Variants of a minibinder against 5-formyltetrahydrofolate cyclo-ligase

The target is a bacterial 5-formyltetrahydrofolate cyclo-ligase.

Target sequence: MTRVKYMQHVELMAWRKKLRGELLARRQAVPAERLHAWRIAMDRHLQCGFPGLARGVVAFCWPIRNEYDARHLIHRLRQQGAIAALPVVLAPNTPLIFREWHPRVEMALGKLDIPYPKAGAELVPNTVLLPLNGFDRQGYRLGYGGGFFDRTLESLRDAKPLVIGVGYELGAIPTIHPQPWDRPMDYVVTERGVYRRDDGKLEYLGVPGNAKGSSLSSPVCYADEIAPGYFGEDPQNPRD

Starting binder sequence: VDPEDEYDLLYAYSDLRRRGLSAAEAERRVYAKAVPSIRRTFDEVQARARRRGISLQDQLERVLRR

Computed backbone of the complex, before any changes:
């Protein structure tokens, strides 16, 4: 890495850190009633849009700091035959592993008081539900900055899991300035609906279950249409 | 009682207890922050626990057996 590229990298990481703080503060300010309604909507979007979730190994994350709480969906999927898995940190700077989870598995507390299964079968997920602090127009995720999921998705490249980012419209940003090590998602699901990554960009598909070619309607959680400004201008050009 | 609301209670309560809050403090915080439907479910679950002579936590965990 040249001296100029190293300085640009340091500036980018500082910018991402500031942006994480702003997005987290925005998410933490959301009233409980809204989070509850958003969870119900996202559960429906995932169930209706991805019926294959019930037929495999689904990795999810324990929710922290007002993240989407997947545990309701996971419970329903397990009743339908799915196997659930949670990530486990084995060492700094290494890929996460995935360990089987069910309600009775013995749990330990990891860093940030995030629970993880103490024991159980190590699994290779065919679907990964990734919580989002932010996401951009190109389908990249803004995480907590440790790089664990980017390393993990790279390590799972041959297994080709379906990668679904789960988060809120308030986390939509123009770009994270993706770097060669950043791994994009295949889909993003929010309280608004479903986005699919096509040709390096997120395309909004709407609320699952609506017939193509008919008017779209949001049954419950289509209350707030997010203006293009969340994905607005490329940060490399304008700043707002 | 809506099973979704029982899971909401179980998860919220369990998360607080795991962080070291007492049963009484966890109950107060869950109730104070709950939406109205969750509060109604809390009251019903608590009444069921009382009738069975078991703790609120034991009553909530029964949802995991279904």
């Amino acid at each position: 890495m040249t001296r100029v590229k190293y300085m640009q990298h340091v500036e980018l990481m500082a910018w991402r850190k500031k942006l994480r703080g702003e997005l987290l503060a925005r998410r933490q300010a959301v009233p409980a009633e809204r989070l509850h309604a958003w969870r119900i909507a996202m559960d429906r979007h995932l169930q209706c849009g991805f019926p294959g979730l019930a037929r495999g190994v689904v990795a999810f994350c324990w929710p922290i700091r007002n993240e989407y709480d997947a545990r309701h969906l996971i419970h329903r999927l397990r009743q339908q035959g799915a196997i659930a898995a949670l990530p486990v940190v084995l060492a700094p700077n290494t890929p996460l592993i995935f360990r089987e989870w069910h309600p009775r598995v013995e749990m330990a507390l990891g860093k940030l008081d995030i629970p993880y299964p103490k024991a159980g079968a190590e699994l290779v997920p065919n679907t990964v539900l990734l919580p989002l602090n932010g996401f951009d127009r190109q389908g990249y995720r803004l995480g907590y900055g440790g790089g664990f999921f980017d390393r993990t998705l790279e390590s799972l490249r041959d297994a080709k899991p379906l990668v679904i980012g789960v988060g809120y419209e308030l986390g939509a940003i123009p770009t994270i300035h993706p770097q060669p090590w950043d791994r994009p998602m295949d889909y993003v699901v929010t309280e608004r609906g479903v986005y699919r990554r096509d040709d390096g960009k997120l395309e909004y598909l709407g609320v699952p279950g609506n017939a193509k070619g008919s008017s779209l309607s949001s049954p419950v959680c289509y209350a707030d249409e997010i203006a293009p400004g969340y994905f607005g201008e490329d940060p490399q050009n304008p700043r707002d | 009682v809506d099973p979704e609301d029982e899971y909401d209670l179980l998860y919220a309560y369990s998360d607080l207890r795991r962080r070291g809050l007492s049963a009484a403090e966890a109950e107060r915080r869950v109730y104070a922050k709950a939406v109205p439907s969750i509060r109604r479910t809390f009251d019903e679950v608590q009444a069921r626990a009382r009738r069975r002579g078991i703790s609120l936590q034991d009553q909530l965990e029964r949802v995991l057996r279904r």

Every structure and binding effect described here is a computed prediction, and none has been measured.

We begin with D15W, which trades an acid in the binder's first helix for a large aromatic ring. The starting design has no reliable placement on the target, so we cannot say what its Asp15 touches. Would this swap be an upgrade for binding?

Prediction: No, a downgrade. The variant cannot be placed reliably either, so no contact explains the loss.

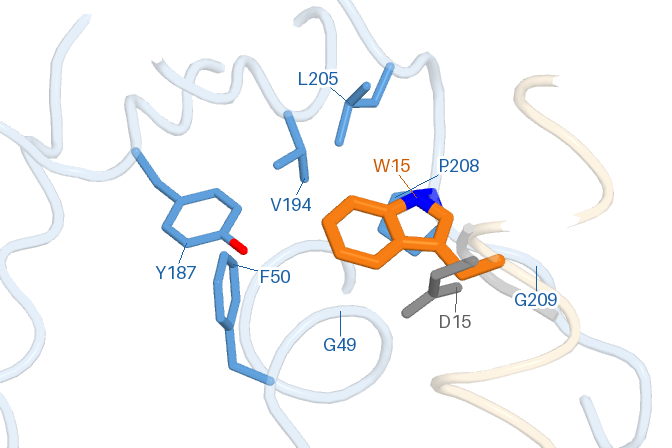
D15W near target Phe50, Tyr187 and Leu205, with the old binder laid onto the new pose, the old side chain gray, the new one orange and target residues blue. Each close-up shows one of several predicted models, with close polar atoms joined by dashes; the description keeps to bonds found in a majority of the models.

Y11D makes the opposite kind of exchange in the same helix, replacing the aromatic Tyr11, whose partners are unknown, with a short acid. Is that a gain or a loss for binding, in your view?

Prediction: Seemingly a loss. Giving up a ring may remove useful packing surface, but the pose is too uncertain to show it.

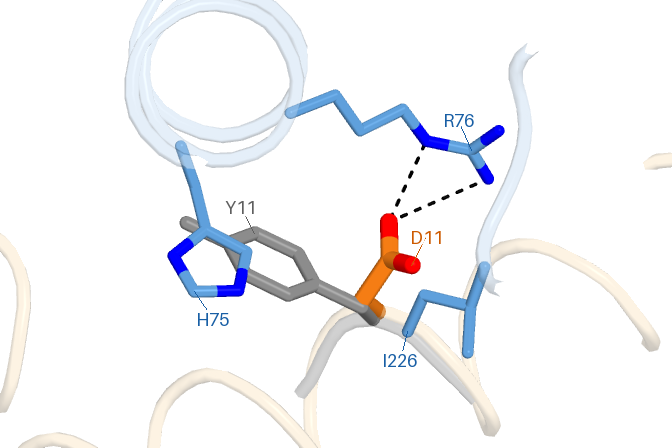
Y11D with target His75, Arg76 and Ile226, the old binder overlaid on the new pose.

E4D/V35S shortens the binder's Glu4, in the first helix, and turns its loop residue Val35 into a polar serine. Neither has contacts we can trust. What does the pair do to affinity?

Prediction: Leaves it about where it is, so we keep the starting design. The pose stays unsettled, and this variant alone cannot distinguish two neutral mutations from two that cancel.

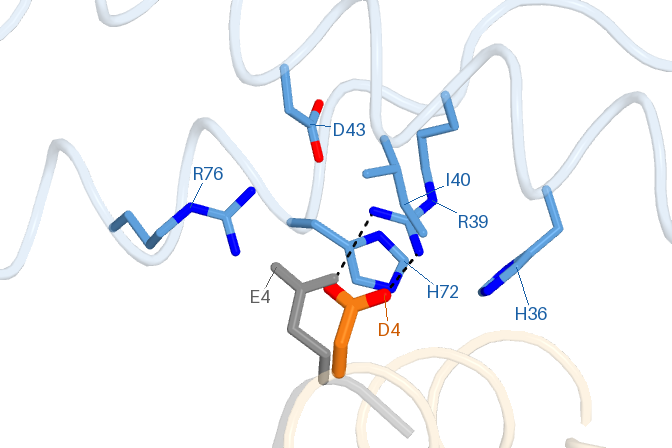
E4D with target Arg39, Asp43, His72 and Arg76.

E4D/R18E combines the same shortening with a charge reversal at binder Arg18, farther along the first helix and also without known partners. Does it help or hurt?

Prediction: Hurts. With two changes and no dependable structure, we cannot assign the blame from this comparison.

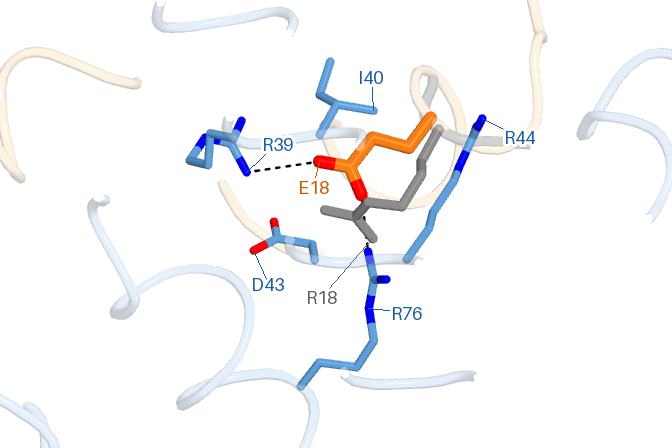
R18E with target Arg39, Asp43 and Arg44, the old binder overlaid on the new pose.

D15Y replaces the binder's Asp15 with tyrosine, an uncharged ring that can still hydrogen bond. Relative to the starting design, would you expect it to raise or lower binding?

Prediction: Lower it, most likely. Again there are no trustworthy contacts, but two aromatic residues have now lost here, which suggests that the position prefers the charge or the small size of aspartate.

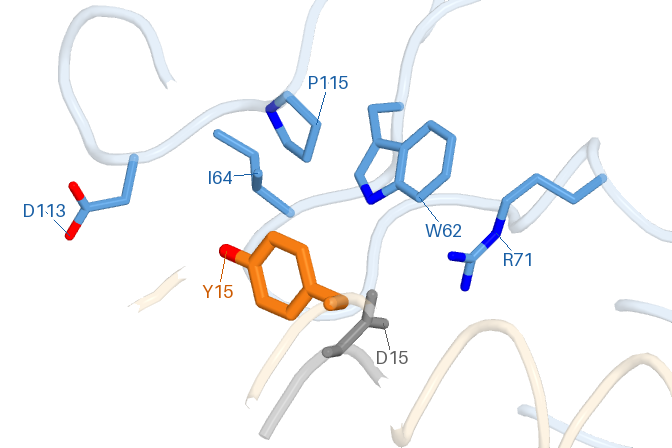
D15Y with target Trp62, Arg71 and Asp113.

V35H puts a larger, polar ring in the binder's loop, in place of the compact, hydrophobic Val35. Does this variant enhance binding?

Prediction: No, it reduces binding. The loop may prefer a small nonpolar residue, although no settled pose supports that inference.

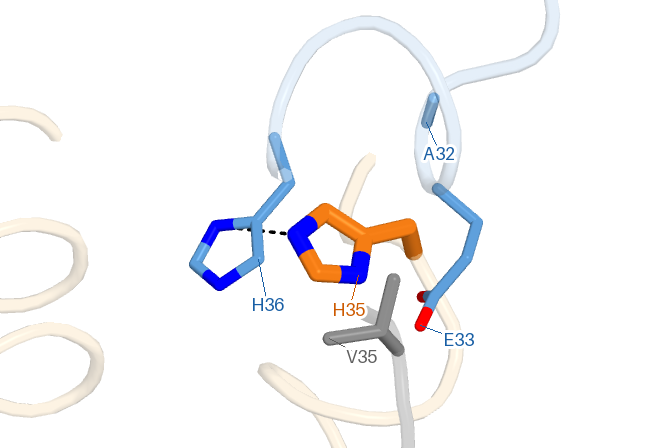
V35H with target Ala32, Glu33 and His36.

Suppose we take D8Y, which exchanges Asp8, another acid of undetermined role in the binder's first helix, for a bulky aromatic residue. Would that be an upgrade?

Prediction: No, a downgrade. Where the binder sits remains unclear, and so does the cause.

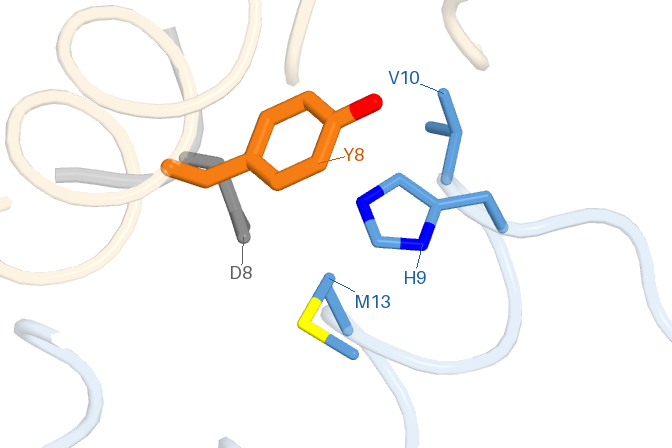
D8Y with target His9, Val10 and Met13, the old binder overlaid on the new pose.

D8L replaces the same aspartate with leucine, which is similarly branched but larger and entirely nonpolar. Would you call this a gain or a loss?

Prediction: Seemingly a loss. There is still no credible pose to interpret, but adding hydrophobic bulk at binder position 8 appears unhelpful. The starting design remains the best design so far.

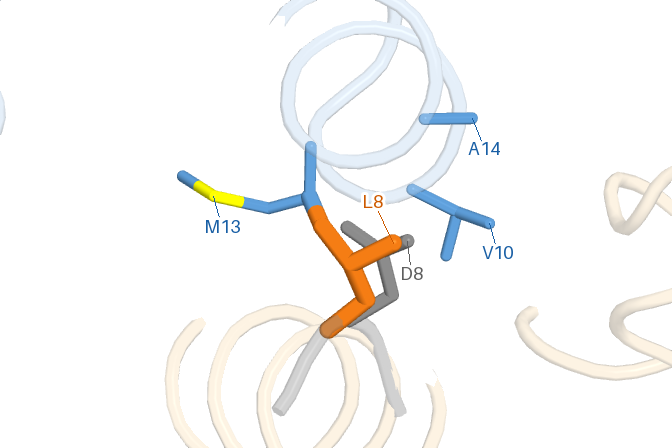
D8L with target Val10, Met13 and Ala14, the old binder overlaid on the new pose.

Now take E4D alone. The binder's Glu4, with no assignable contacts, loses one methylene group and keeps its charge. What does that do to affinity?

Prediction: Raises it, and E4D is carried forward. The binder now has a well-defined pose, in which its Asp4 forms a salt bridge with Arg39 on a target helix, despite the like charge of target Asp43 nearby. Plausibly the shorter, less flexible side chain holds its carboxylate in a better place for the arginine. Since E4D helps alone, we can also infer that V35S and R18E each worked against it in the earlier pairs.

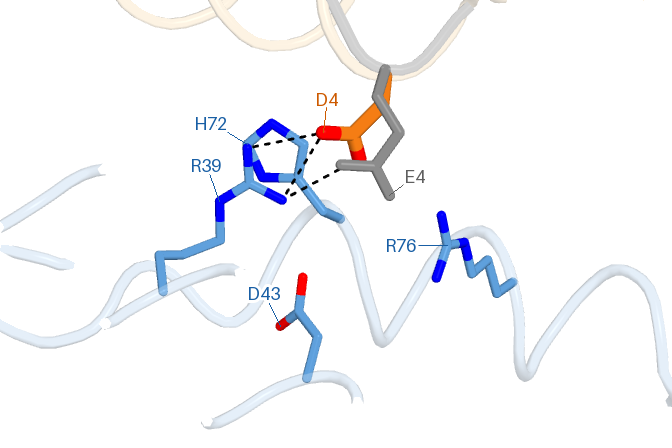
E4D alongside target Arg39, Asp43, His72 and Arg76.

In this design, binder Asp8 makes a salt bridge with target Arg39 and a hydrogen bond to target His72. D8Q substitutes a longer, neutral amide. Relative to the best design so far, should binding rise or fall?

Prediction: Fall, most likely. Binder Gln8 hydrogen bonds to both of those residues and rests against His72, while binder Asp4 gains a hydrogen bond to that histidine. The salt bridge from position 8 is gone, but glutamine may also simply be too long for the spot. Extra contacts do not guarantee a better design.

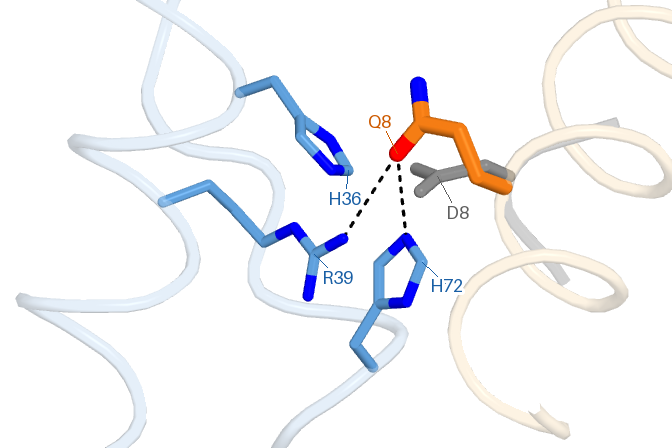
D8Q with target His36, Arg39 and His72.

The binder's Val35 lies against Glu33 and His36 of a target helix. V35K puts a long, positively charged side chain there. Does it enhance binding?

Prediction: No, it reduces binding sharply, and the binder no longer has a reliable placement. You might expect lysine to pair with the target's glutamate, but the result suggests that valine's compact, nonpolar fit matters more.

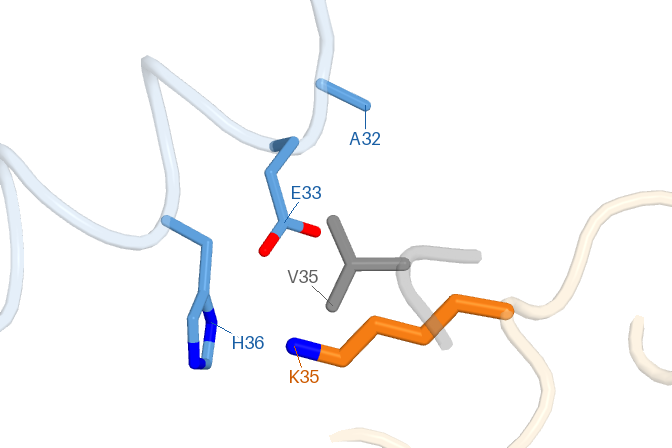
V35K with target Ala32, Glu33 and His36.

Binder Asp15 forms a salt bridge with target Arg71, and Leu64, in the binder's fourth helix, touches Pro103 in a target loop. D15R/L64I reverses the charge of the first and shifts the branch point of the second. Would that be an upgrade?

Prediction: No, a large downgrade, and the pose becomes uncertain. An arginine facing target Arg71 would turn attraction into repulsion, making D15R the natural suspect, but neither mutation is tested alone.

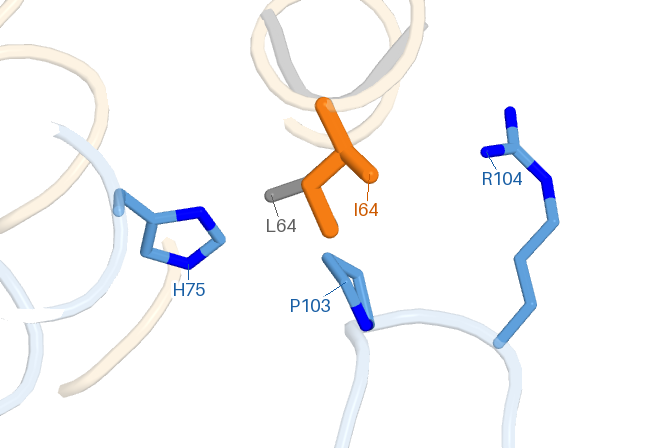
L64I with target His75, Pro103 and Arg104, the variant overlaid on the earlier design's pose.

D8S/Y11F changes two residues a turn apart in the binder's first helix. Its Asp8, which pairs with target Arg39 and hydrogen bonds to target His72, becomes a small, neutral serine. Its Tyr11, which lies against target Arg71 and His72, loses its hydroxyl. Is this a gain or a loss?

Prediction: Seemingly a large gain, and both mutations join E4D in the best design so far. Binder Ser8 hydrogen bonds with target His72, including through the backbone, and binder Asp4 gains a backbone hydrogen bond with the same residue. Binder Phe11 keeps the tyrosine's packing partners.

The salt bridge from position 8 is apparently dispensable. Serine may let the helix settle closer, which fits the losses with the larger tyrosine, leucine and glutamine, while phenylalanine may avoid the cost of burying a hydroxyl. Because they arrive together, neither can claim the credit.

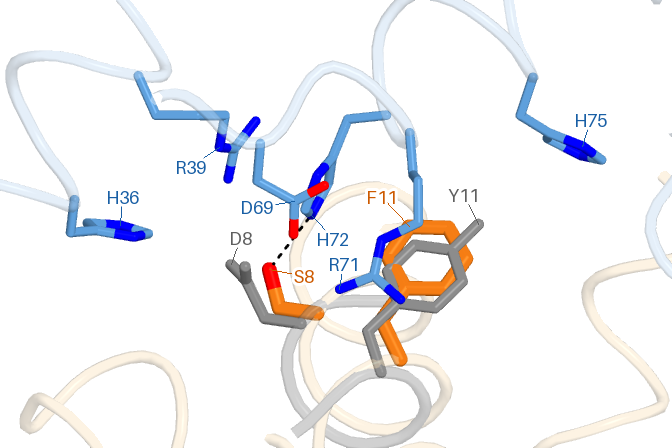
D8S/Y11F with target Arg39, Asp69, Arg71 and His72.

Binder Asp4 now forms salt bridges with target Arg39 and Arg76, keeps its backbone hydrogen bond with target His72, and still sits near target Asp43. What does D4W, which puts a large neutral ring there, do to affinity?

Prediction: Reduces it greatly, leaving no dependable pose. Any relief from the neighboring acid is probably outweighed by losing the salt bridges and forcing bulk into a charged site.

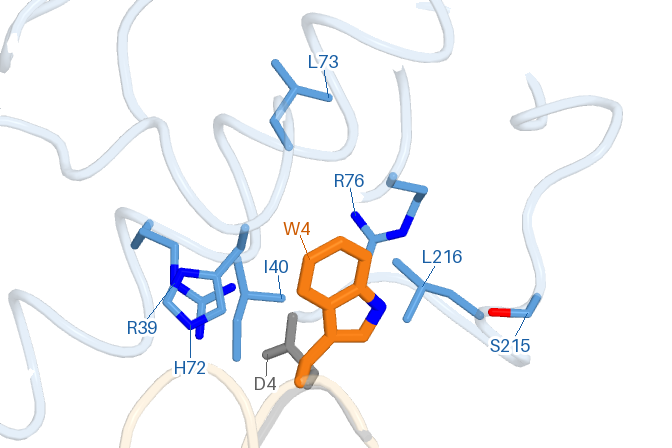
D4W with target Arg39, His72 and Arg76, the variant overlaid on the earlier design's pose.

D4W/Y7S replaces that same aspartate and also trims the binder's Tyr7, a first-helix residue that leans on target His75 and hydrogen bonds to it. Does the combination help or hurt?

Prediction: Hurts badly, again without a clear placement. A smaller neighbor does not rescue the tryptophan, and since D4W is so damaging alone, we learn little about Y7S.

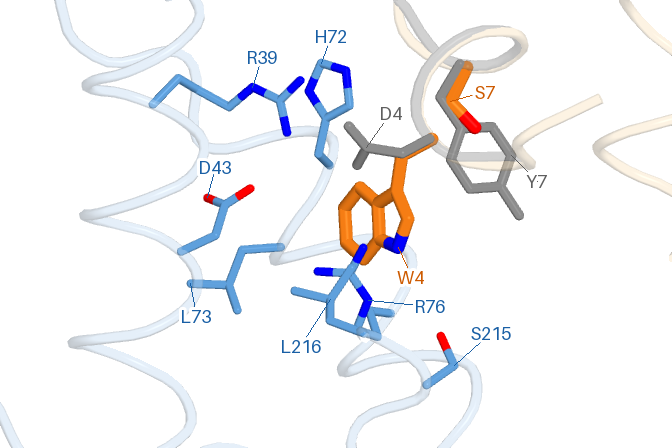
D4W/Y7S with target Arg39, Asp43, His72 and Arg76, the variant overlaid on the earlier design's pose.

In the best design so far, binder Val35 nestles against target Ala32, Glu33 and His36. Would V35S, on its own, be expected to raise or lower binding?

Prediction: Lower it, most likely. Of those target residues, the serine reaches only Glu33. Histidine, lysine and serine have all lost here, so valine's branched hydrocarbon seems well matched to this patch of helix.

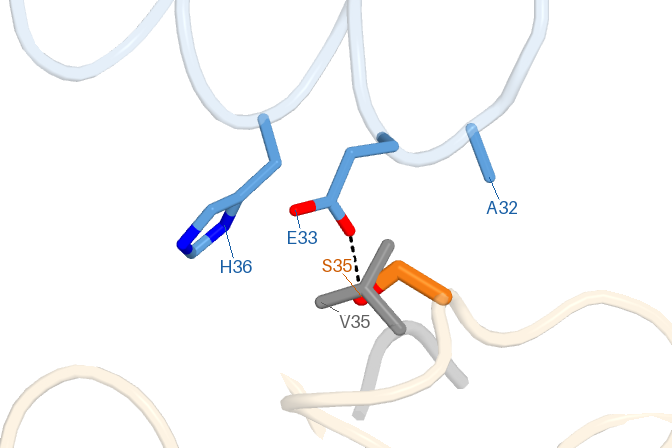
V35S with target Ala32, Glu33 and His36.

Y7L exchanges the binder's Tyr7, with its packing and hydrogen bond to target His75, for a smaller aliphatic side chain. Does this variant enhance binding?

Prediction: Yes, it enhances binding, and Y7L is kept. The hydrogen bond disappears, but binder Leu7 packs against both His72 and His75 of the target. Fitting against two rings a helical turn apart is plausibly worth more than a hydrogen bond that water could also supply.

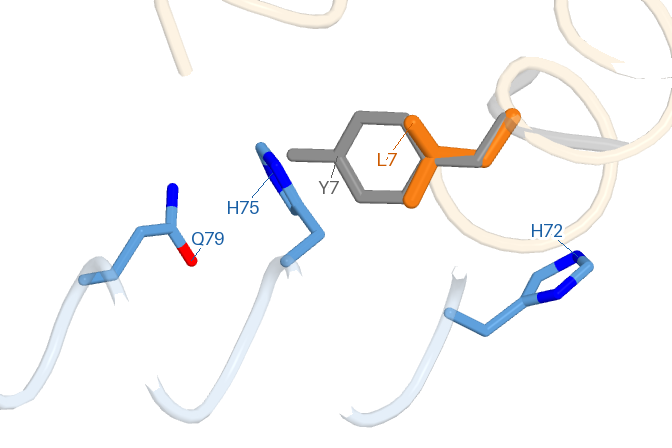
Y7L with target His72, His75 and Gln79.

Binder Phe11 rests on target Arg71 and His72. Suppose we swap in a flexible but still hydrophobic methionine, with F11M. Would that be an upgrade?

Prediction: No, a downgrade. Binder Met11 touches the same residues, but binder Ser8 loses its backbone hydrogen bond with target His72. A rigid, flat ring may steady this stretch of helix, which would also fit the earlier loss with aspartate.

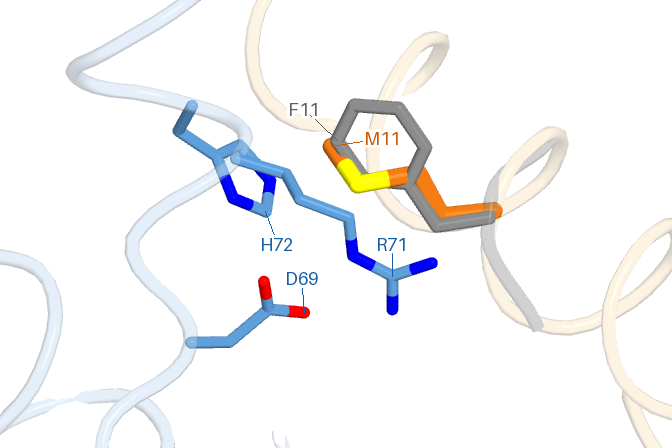
F11M with target Asp69, Arg71 and His72.

The best design overall carries E4D/Y7L/D8S/Y11F. It is predicted to bind far better than the starting design, and its interface is modelled with confidence.

Final binder sequence: VDPDDELSLLFAYSDLRRRGLSAAEAERRVYAKAVPSIRRTFDEVQARARRRGISLQDQLERVLRR

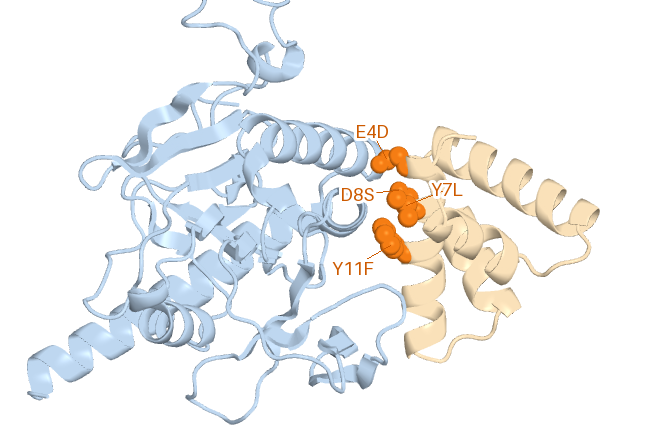
The whole final complex, with the target pale blue, the binder pale orange and the side chains that differ from the start as orange spheres.

So what does this target want from a binder? The predictions favor a first helix fitted closely around target His72, with a short acid toward each end. Binder Asp4 pairs with target Arg39, while binder Asp15 pairs with target Arg71 and hydrogen bonds to target Trp62. Between them, the favored binder residues are a leucine at 7 against target His72 and His75, a small hydrogen-bonding serine at 8, and a phenylalanine at 11 against target Arg71 and His72, the last two having gained only as a pair.

Elsewhere, the predictions favor keeping the compact, nonpolar binder Val35 against target Ala32, Glu33 and His36, and probably binder Arg18 against target Leu109 and Pro115. The binder's Ile38, Leu64 and Arg66 meet target His36, Pro103 and Gln79, respectively, though no variant isolates their value. On the binder, the predictions argue against glutamate or tryptophan at 4, larger side chains at 8, giving up the ring at 11, replacing the acid at 15, an acid at 18, and polar or charged residues at 35.